Side-chain swaps in a minibinder against a DUF7674 protein

The target is a DUF7674 domain-containing protein from Candidatus Methanoperedens nitroreducens: MIYCEIVNILLGRFPHYLASSEIEHCDFDLPHVVYANFGRYFNRIVSEANNPISNPEIVEICKFLDEMAVSEDKNVVDLLGAGFFEAVISDKKPTVEKSLKTLNALLHEDAKRVLKQVAE

The starting design is a 68-residue minibinder: GNEEEEKMFLRILSAYQEYEKEIPKTSLESAYSFLKALQKLAEELPPERDNILELIESFKKKIEEKKQ

Backbone model:
Amino acid sequence: MIYCEIVNILLGRFPHYLASSEIEHCDFDLPHVVYANFGRYFNRIVSEANNPISNPEIVEICKFLDEMAVSEDKNVVDLLGAGFFEAVISDKKPTVEKSLKTLNALLHEDAKRVLKQVAE
Amino acid sequence: GNEEEEKMFLRILSAYQEYEKEIPKTSLESAYSFLKALQKLAEELPPERDNILELIESFKKKIEEKKQ
Repeated sequence: MIYCEIVNILLGRFPHYLASSEIEHCDFDLPHVVYANFGRYFNRIVSEANNPISNPEIVEICKFLDEMAVSEDKNVVDLLGAGFFEAVISDKKPTVEKSLKTLNALLHEDAKRVLKQVAE
Repeated sequence: GNEEEEKMFLRILSAYQEYEKEIPKTSLESAYSFLKALQKLAEELPPERDNILELIESFKKKIEEKKQ
């Protein structure tokens, strides 16, 4: 997984994000914008889910975040923290609490480490 | 059609146009994944199915050009 393909990889893997309202504000030449809006999308689908940890799309998103966290491309790991996780924690407190609970339940240790650095 | 479904198609079209610009830099694996995403959306958005199918056929041609 490399930074120059990271927007295209995301859009090919998550068709419901591709069709979502959060995509309307994205410039696909700006990975940090695309991933920040993906964080907002994540927050919305988590807030709408009765049981986020058993929601198939949420589980697949968390698998994707784990793949980003172990990337050899440091820019991908930086995007995970500064793009996605920063957007997740920049929402209303109840939404953030539910998303953090979900992420802590589903993420592996490498992705959790990135999340902890951003959330602190 | 439905205003929400029309808006969803416009988002898909916008994303397609942006993705098309990046095809020279995109791996075949990523391009096939994007094609599968379009196919799934065509199945899930019946009012927009024909419009999405047109994008799918156009994208298949782009993939074939990339292979050459």

The site is mostly helical, running from target E5 to E24, with F28 and D29 in a loop beyond. The binder's first helix lies against target L18, A19, F28 and their neighbors, its second covers G12, P15 and H16, and the loop between them hydrogen-bonds to E5 and N8.

Every structure and outcome here comes from computation, and no affinity has been measured. Each mutant is made from and compared with the reference, the best design so far, which is initially the starting sequence. Swaps always name binder residues.

1. If M8G+A15V is applied to the binder, predicted binding goes down. In the reference, binder M8 only grazes target A19, while A15 rests against target L18 and F28. The mutant has no reliable pose. Valine may crowd a spot suited to alanine, and glycine may loosen the helix, but their effects cannot be separated.

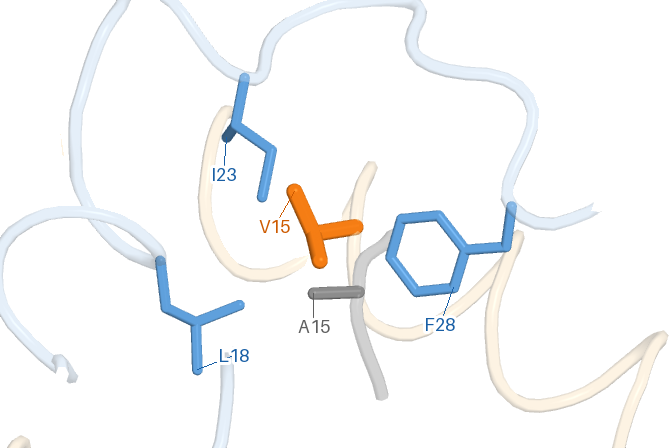
A15V beside target L18, I23 and F28, with the old side chain gray, the new one orange and target residues blue. These views use one predicted model apiece and draw its polar contacts as dashes; the description keeps to bonds found in a majority of the models.

2. What A15Y does, basically, is reduce predicted binding. A large aromatic ring replaces the methyl group facing target L18 and F28, and the binder can no longer be placed with confidence. Together with the valine mutant, this suggests that binder position 15 has little room to spare.

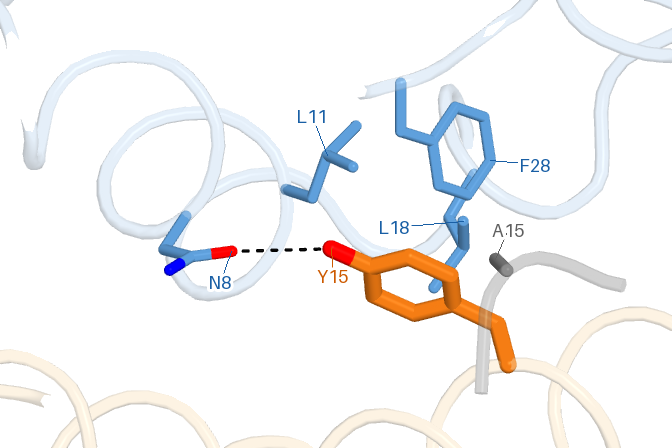
A15Y with target N8, L11, L18 and F28.

3. Summary for M8E+F34T+E44R: a predicted setback. Besides changing the peripheral M8, it removes the binder ring covering target G12 and L18 and the glutamate that hydrogen-bonds to target H16. Threonine offers far less nonpolar surface, and arginine reverses the charge. Either could matter, though no dependable pose shows how.

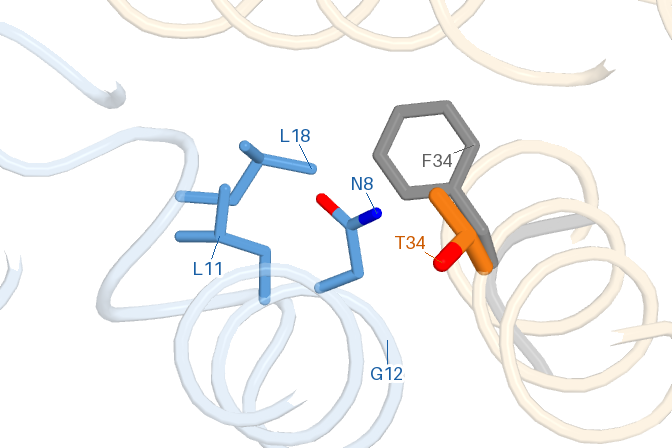
F34T laid onto the reference pose, with target N8, L11, G12 and L18.

4. For the binder carrying L41V+E44L, modelled association is disfavored relative to the reference. Binder L41 normally leans on target P15, and E44 on target H16. The new contacts are uncertain, but valine has a shorter reach than leucine, and a leucine side chain cannot supply glutamate's hydrogen bond.

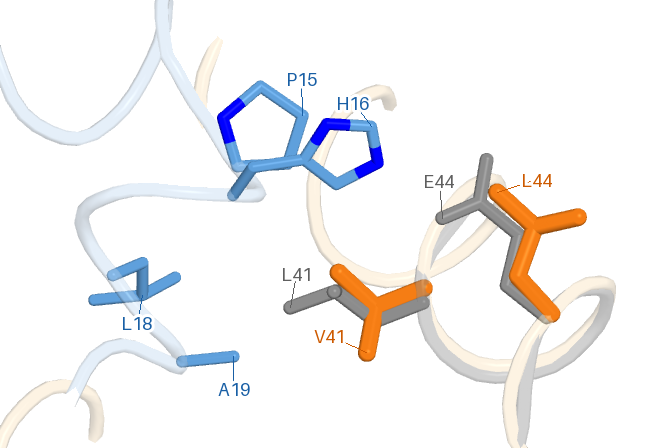
L41V+E44L overlaid on the reference pose, near target P15, H16, L18 and A19.

5. With S27A applied, binding is expected to drop. Binder S27 sits in the loop and hydrogen-bonds to target E5 through both backbone and side chain. Alanine lacks only the hydroxyl, yet no convincing pose remains, which suggests that this small polar group helps anchor the loop.

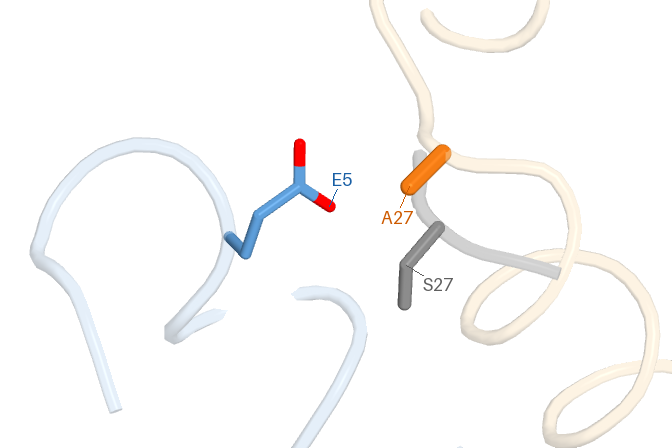
S27A next to target E5.

6. The basic effect of T26N+E44D is to weaken predicted binding. Both swaps alter hydrogen-bonding residues: binder T26 pairs with target N8, and binder E44 with target H16. The replacements are still polar but differ in shape and reach. Without a trustworthy pose, this mutant alone cannot say which change matters.

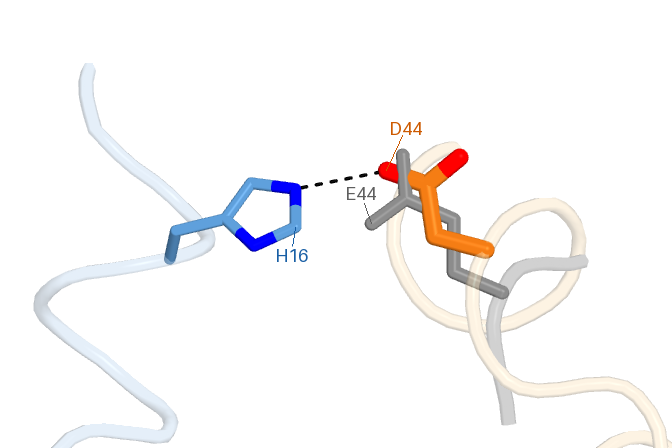
E44D next to target H16.

7. Summary for E18V: a step back in the predictions. Binder E18, on the first helix, lies against target F28. A nonpolar residue might seem a natural partner for that ring, but the mutant's placement is uncertain. Short, branched valine may fail to reach it, and is also less comfortable in a helix.

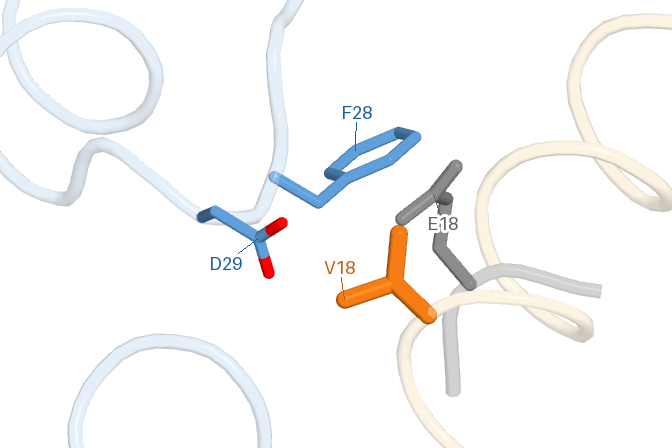
E18V with target F28 and D29.

8. For the binder carrying I12E+E22Y+A37D, computed association is less favorable than for the reference. Replacing binder E22 removes a like charge near target D29. However, the other swaps put acids where binder I12 meets target A19 and binder A37 meets target G12 and P15. Burying those charges could outweigh any relief, though the pose is unresolved.

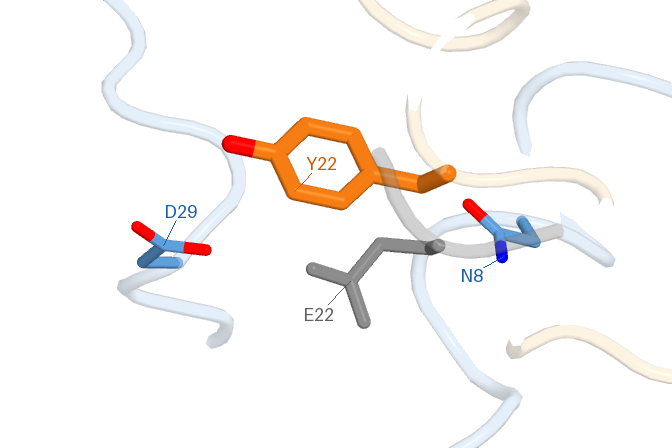
E22Y laid onto the reference pose, with target N8 and D29.

9. If E18Y is applied, predicted binding rises sharply. Where glutamate meets only target F28, tyrosine lies against V7, F28 and D29. Elsewhere, binder A15 gains contact with target L11, binder K21 forms a salt bridge with target D29, and binder K40 reaches target P15. The long, flat side chain probably fills space between the target's helix and loop that neither glutamate nor valine can. This mutant becomes the reference.

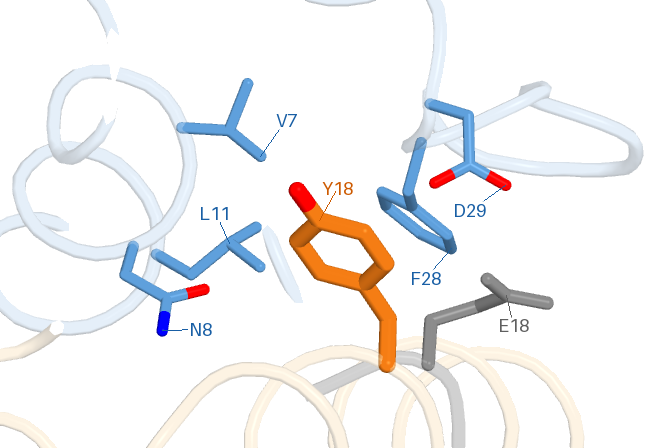
E18Y among target V7, N8, L11, F28 and D29.

10. What F34Y does is cut predicted binding severely. Binder F34, on the second helix, sits against target L11, G12 and L18, and adding a single hydroxyl leaves no credible pose. The likely reading is a snug, nonpolar patch with neither room nor a partner for that oxygen.

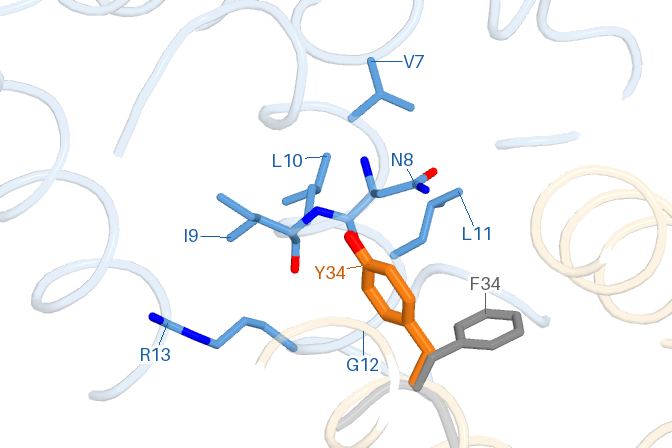
F34Y overlaid on the reference pose, along target V7 through R13.

11. Summary for R11S: a computed setback. Binder R11 stretches across target S20, S21, I23 and E24, hydrogen-bonding to the backbone of A19 and forming a salt bridge with E24. Serine merely brushes this region, and binder A15 loses target L11. Arginine's length and positive charge both appear useful here.

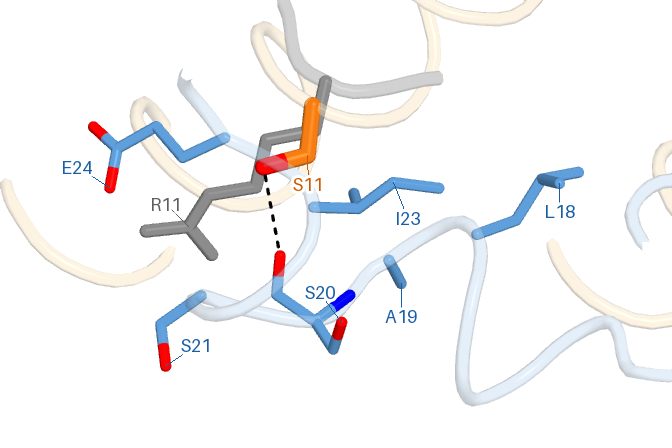
R11S with target L18, A19, S20, S21, I23 and E24.

12. For the binder carrying T26E, predicted association is strongly disfavored relative to the reference. The glutamate keeps the loop's hydrogen bond to target N8 and even adds packing there, while binder A15 loses target L11. These contacts do not explain so large a drop. Evidently, keeping a hydrogen bond is no guarantee that a swap is tolerated.

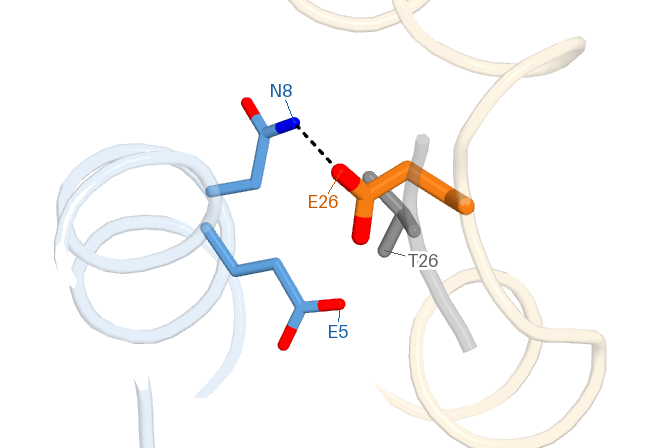
T26E beside target E5 and N8.

13. If S14G+Y19R+K40R is applied, binding is expected to fall steeply. In the reference, binder S14 skims target F28, Y19 covers target N8 and L11, and K40 meets target P15. The mutant finds no clear pose. Glycine may destabilize the first helix, and arginine may suit target L11 poorly, but no single swap can be blamed.

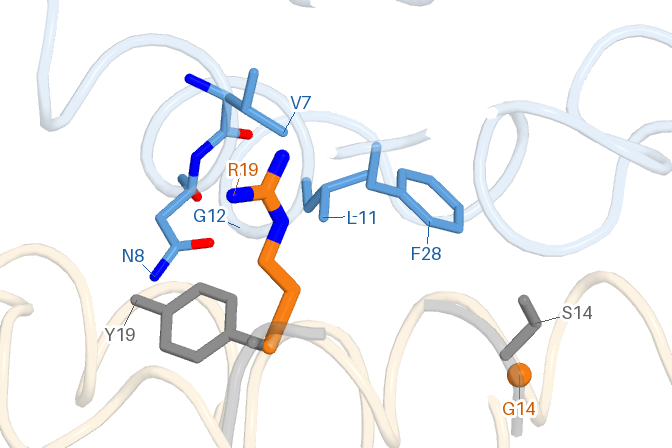
Y19R and S14G laid onto the reference pose, with target N8, L11 and F28.

14. What E44D does, basically, is leave predicted binding as it was. The shorter acid keeps the hydrogen bond to target H16 but stops packing against it. Binder Y18 trades contact with target D29 for L11, which binder A15 loses. The hydrogen bond may be enough here, pointing toward T26N as the trouble in mutant 6, although the background differs. The reference keeps E44.

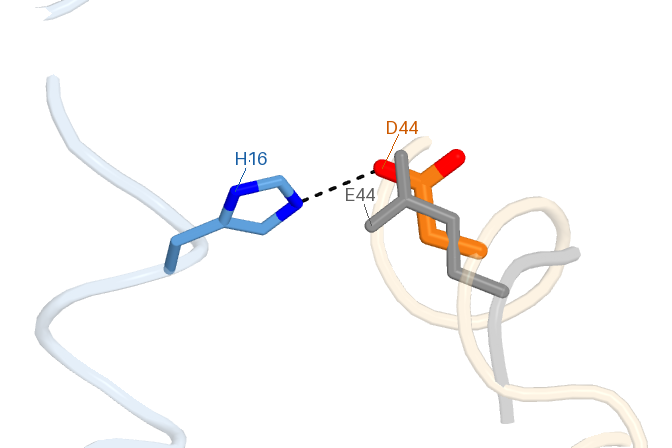
E44D facing target H16.

15. Summary for M8G+F34D: a large predicted setback. Binder M8 makes only glancing contact with target A19, whereas F34 is seated on target L11, G12 and L18. A small, charged aspartate on that nonpolar patch is the natural suspect, although the accompanying glycine and an undetermined pose leave this unproven.

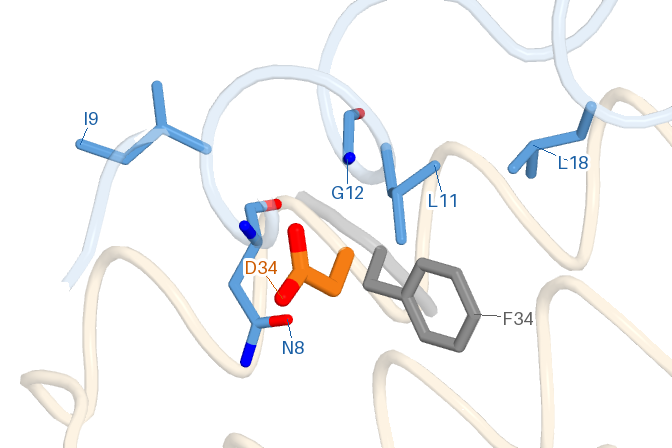
F34D overlaid on the reference pose, with target L11, G12 and L18.

16. For the binder carrying S33N+K40M, modelled association is favored over the reference. Binder N33 still touches target G12 but gives up serine's hydrogen bond to its backbone. Binder M40 meets target P15, as lysine does. Uncharged methionine may suit the proline ring better, but the contacts show no obvious gain and neither swap is tested alone. Both carry forward into the new reference.

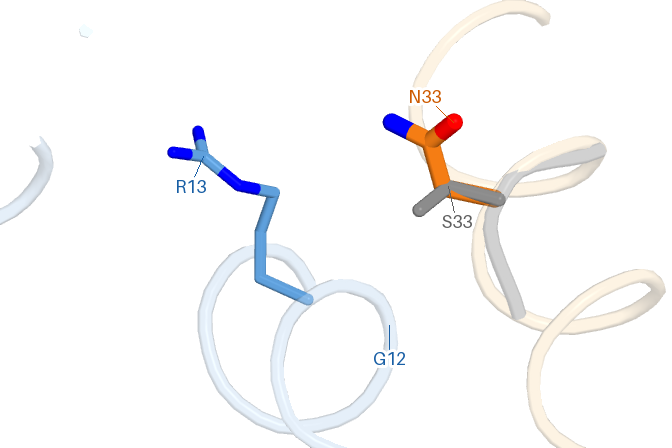
S33N beside target G12 and R13.

17. If S14L+Y19M+P47S is applied, predicted binding goes up. Binder L14 settles against target I23 and F28, where serine hardly reaches F28. Binder M19 retains target N8 and L11, and position 47, in the third helix, has no lasting contact either way. Binder Y18 gains a hydrogen bond to target N8 and contact with L11, binder E22 meets target N8, and binder A15 loses target L11 and L18. Leucine's added nonpolar coverage plausibly helps, but the credit belongs to the trio, which joins the reference.

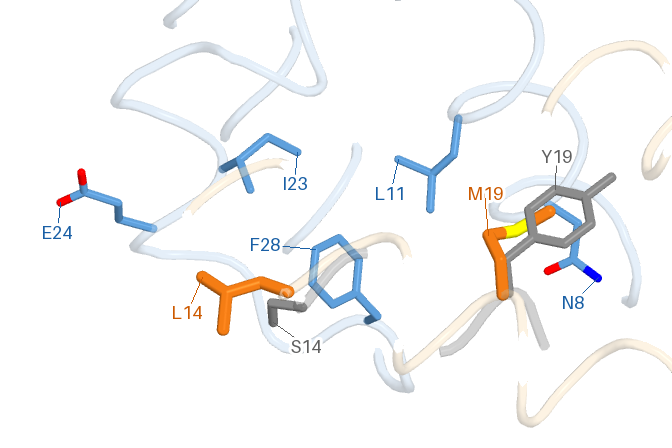
Y19M and S14L with target N8, L11, I23, E24 and F28.

18. The effect of Y18E+E44K is to reduce predicted binding greatly. It removes the binder tyrosine touching target V7, N8, L11, F28 and D29, and reverses the charge facing target H16. No reliable pose results. Mutant 9 suggests that losing the ring is costly, though lysine may contribute too. The reference stands.

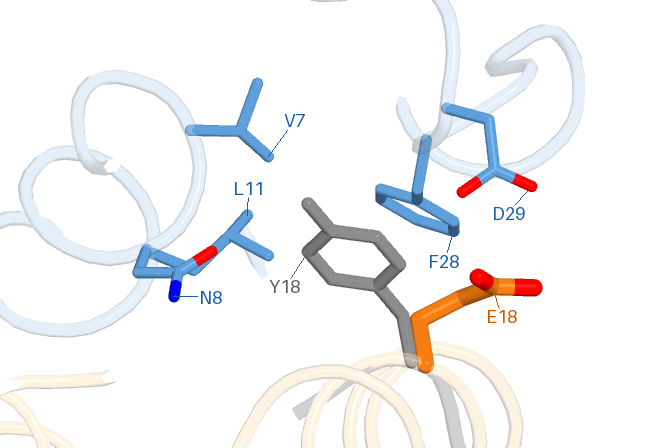
Y18E laid onto the reference pose, among target V7, N8, L11, F28 and D29.

The best design overall carries S14L+E18Y+Y19M+S33N+K40M+P47S and ranks far above the start, with a confidently predicted interface: GNEEEEKMFLRILLAYQYMEKEIPKTSLESAYNFLKALQMLAEELPSERDNILELIESFKKKIEEKKQ

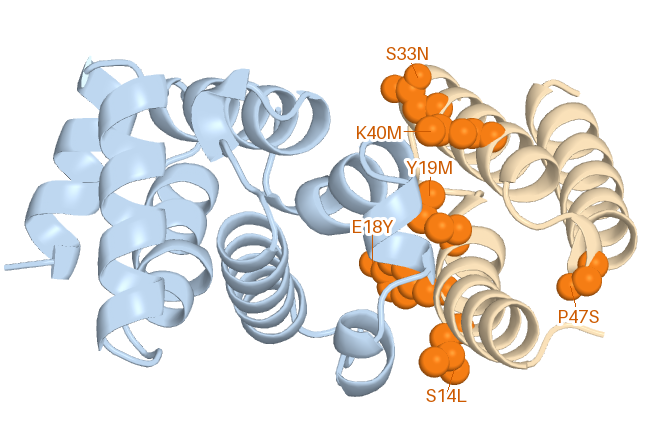
The final complex, with the target pale blue, the binder pale orange and side chains that differ from the start as orange spheres.

So what does this target want? On the binder's first helix, the predictions favor tyrosine at 18, spanning target V7, L11 and F28, the only swap shown to help by itself. They also favor arginine at 11 for target E24 and a small alanine at 15. The best design surrounds these with nonpolar L14 and M19, and pairs K21 with target D29.

In the binder's loop, the predictions favor small hydroxyl residues, T26 and S27, for target N8 and E5. On the second helix, they favor phenylalanine at 34 over target L11, G12 and L18. Combined swaps give more tentative support to nonpolar residues at 37, 40 and 41 around target P15, and either acid serves at 44 opposite target H16.

The changes to avoid, by these predictions, are added bulk at binder position 15, polar groups at 34, glutamate at 26, a short side chain at 11, and loss of the ring at 18 or the hydroxyl at 27.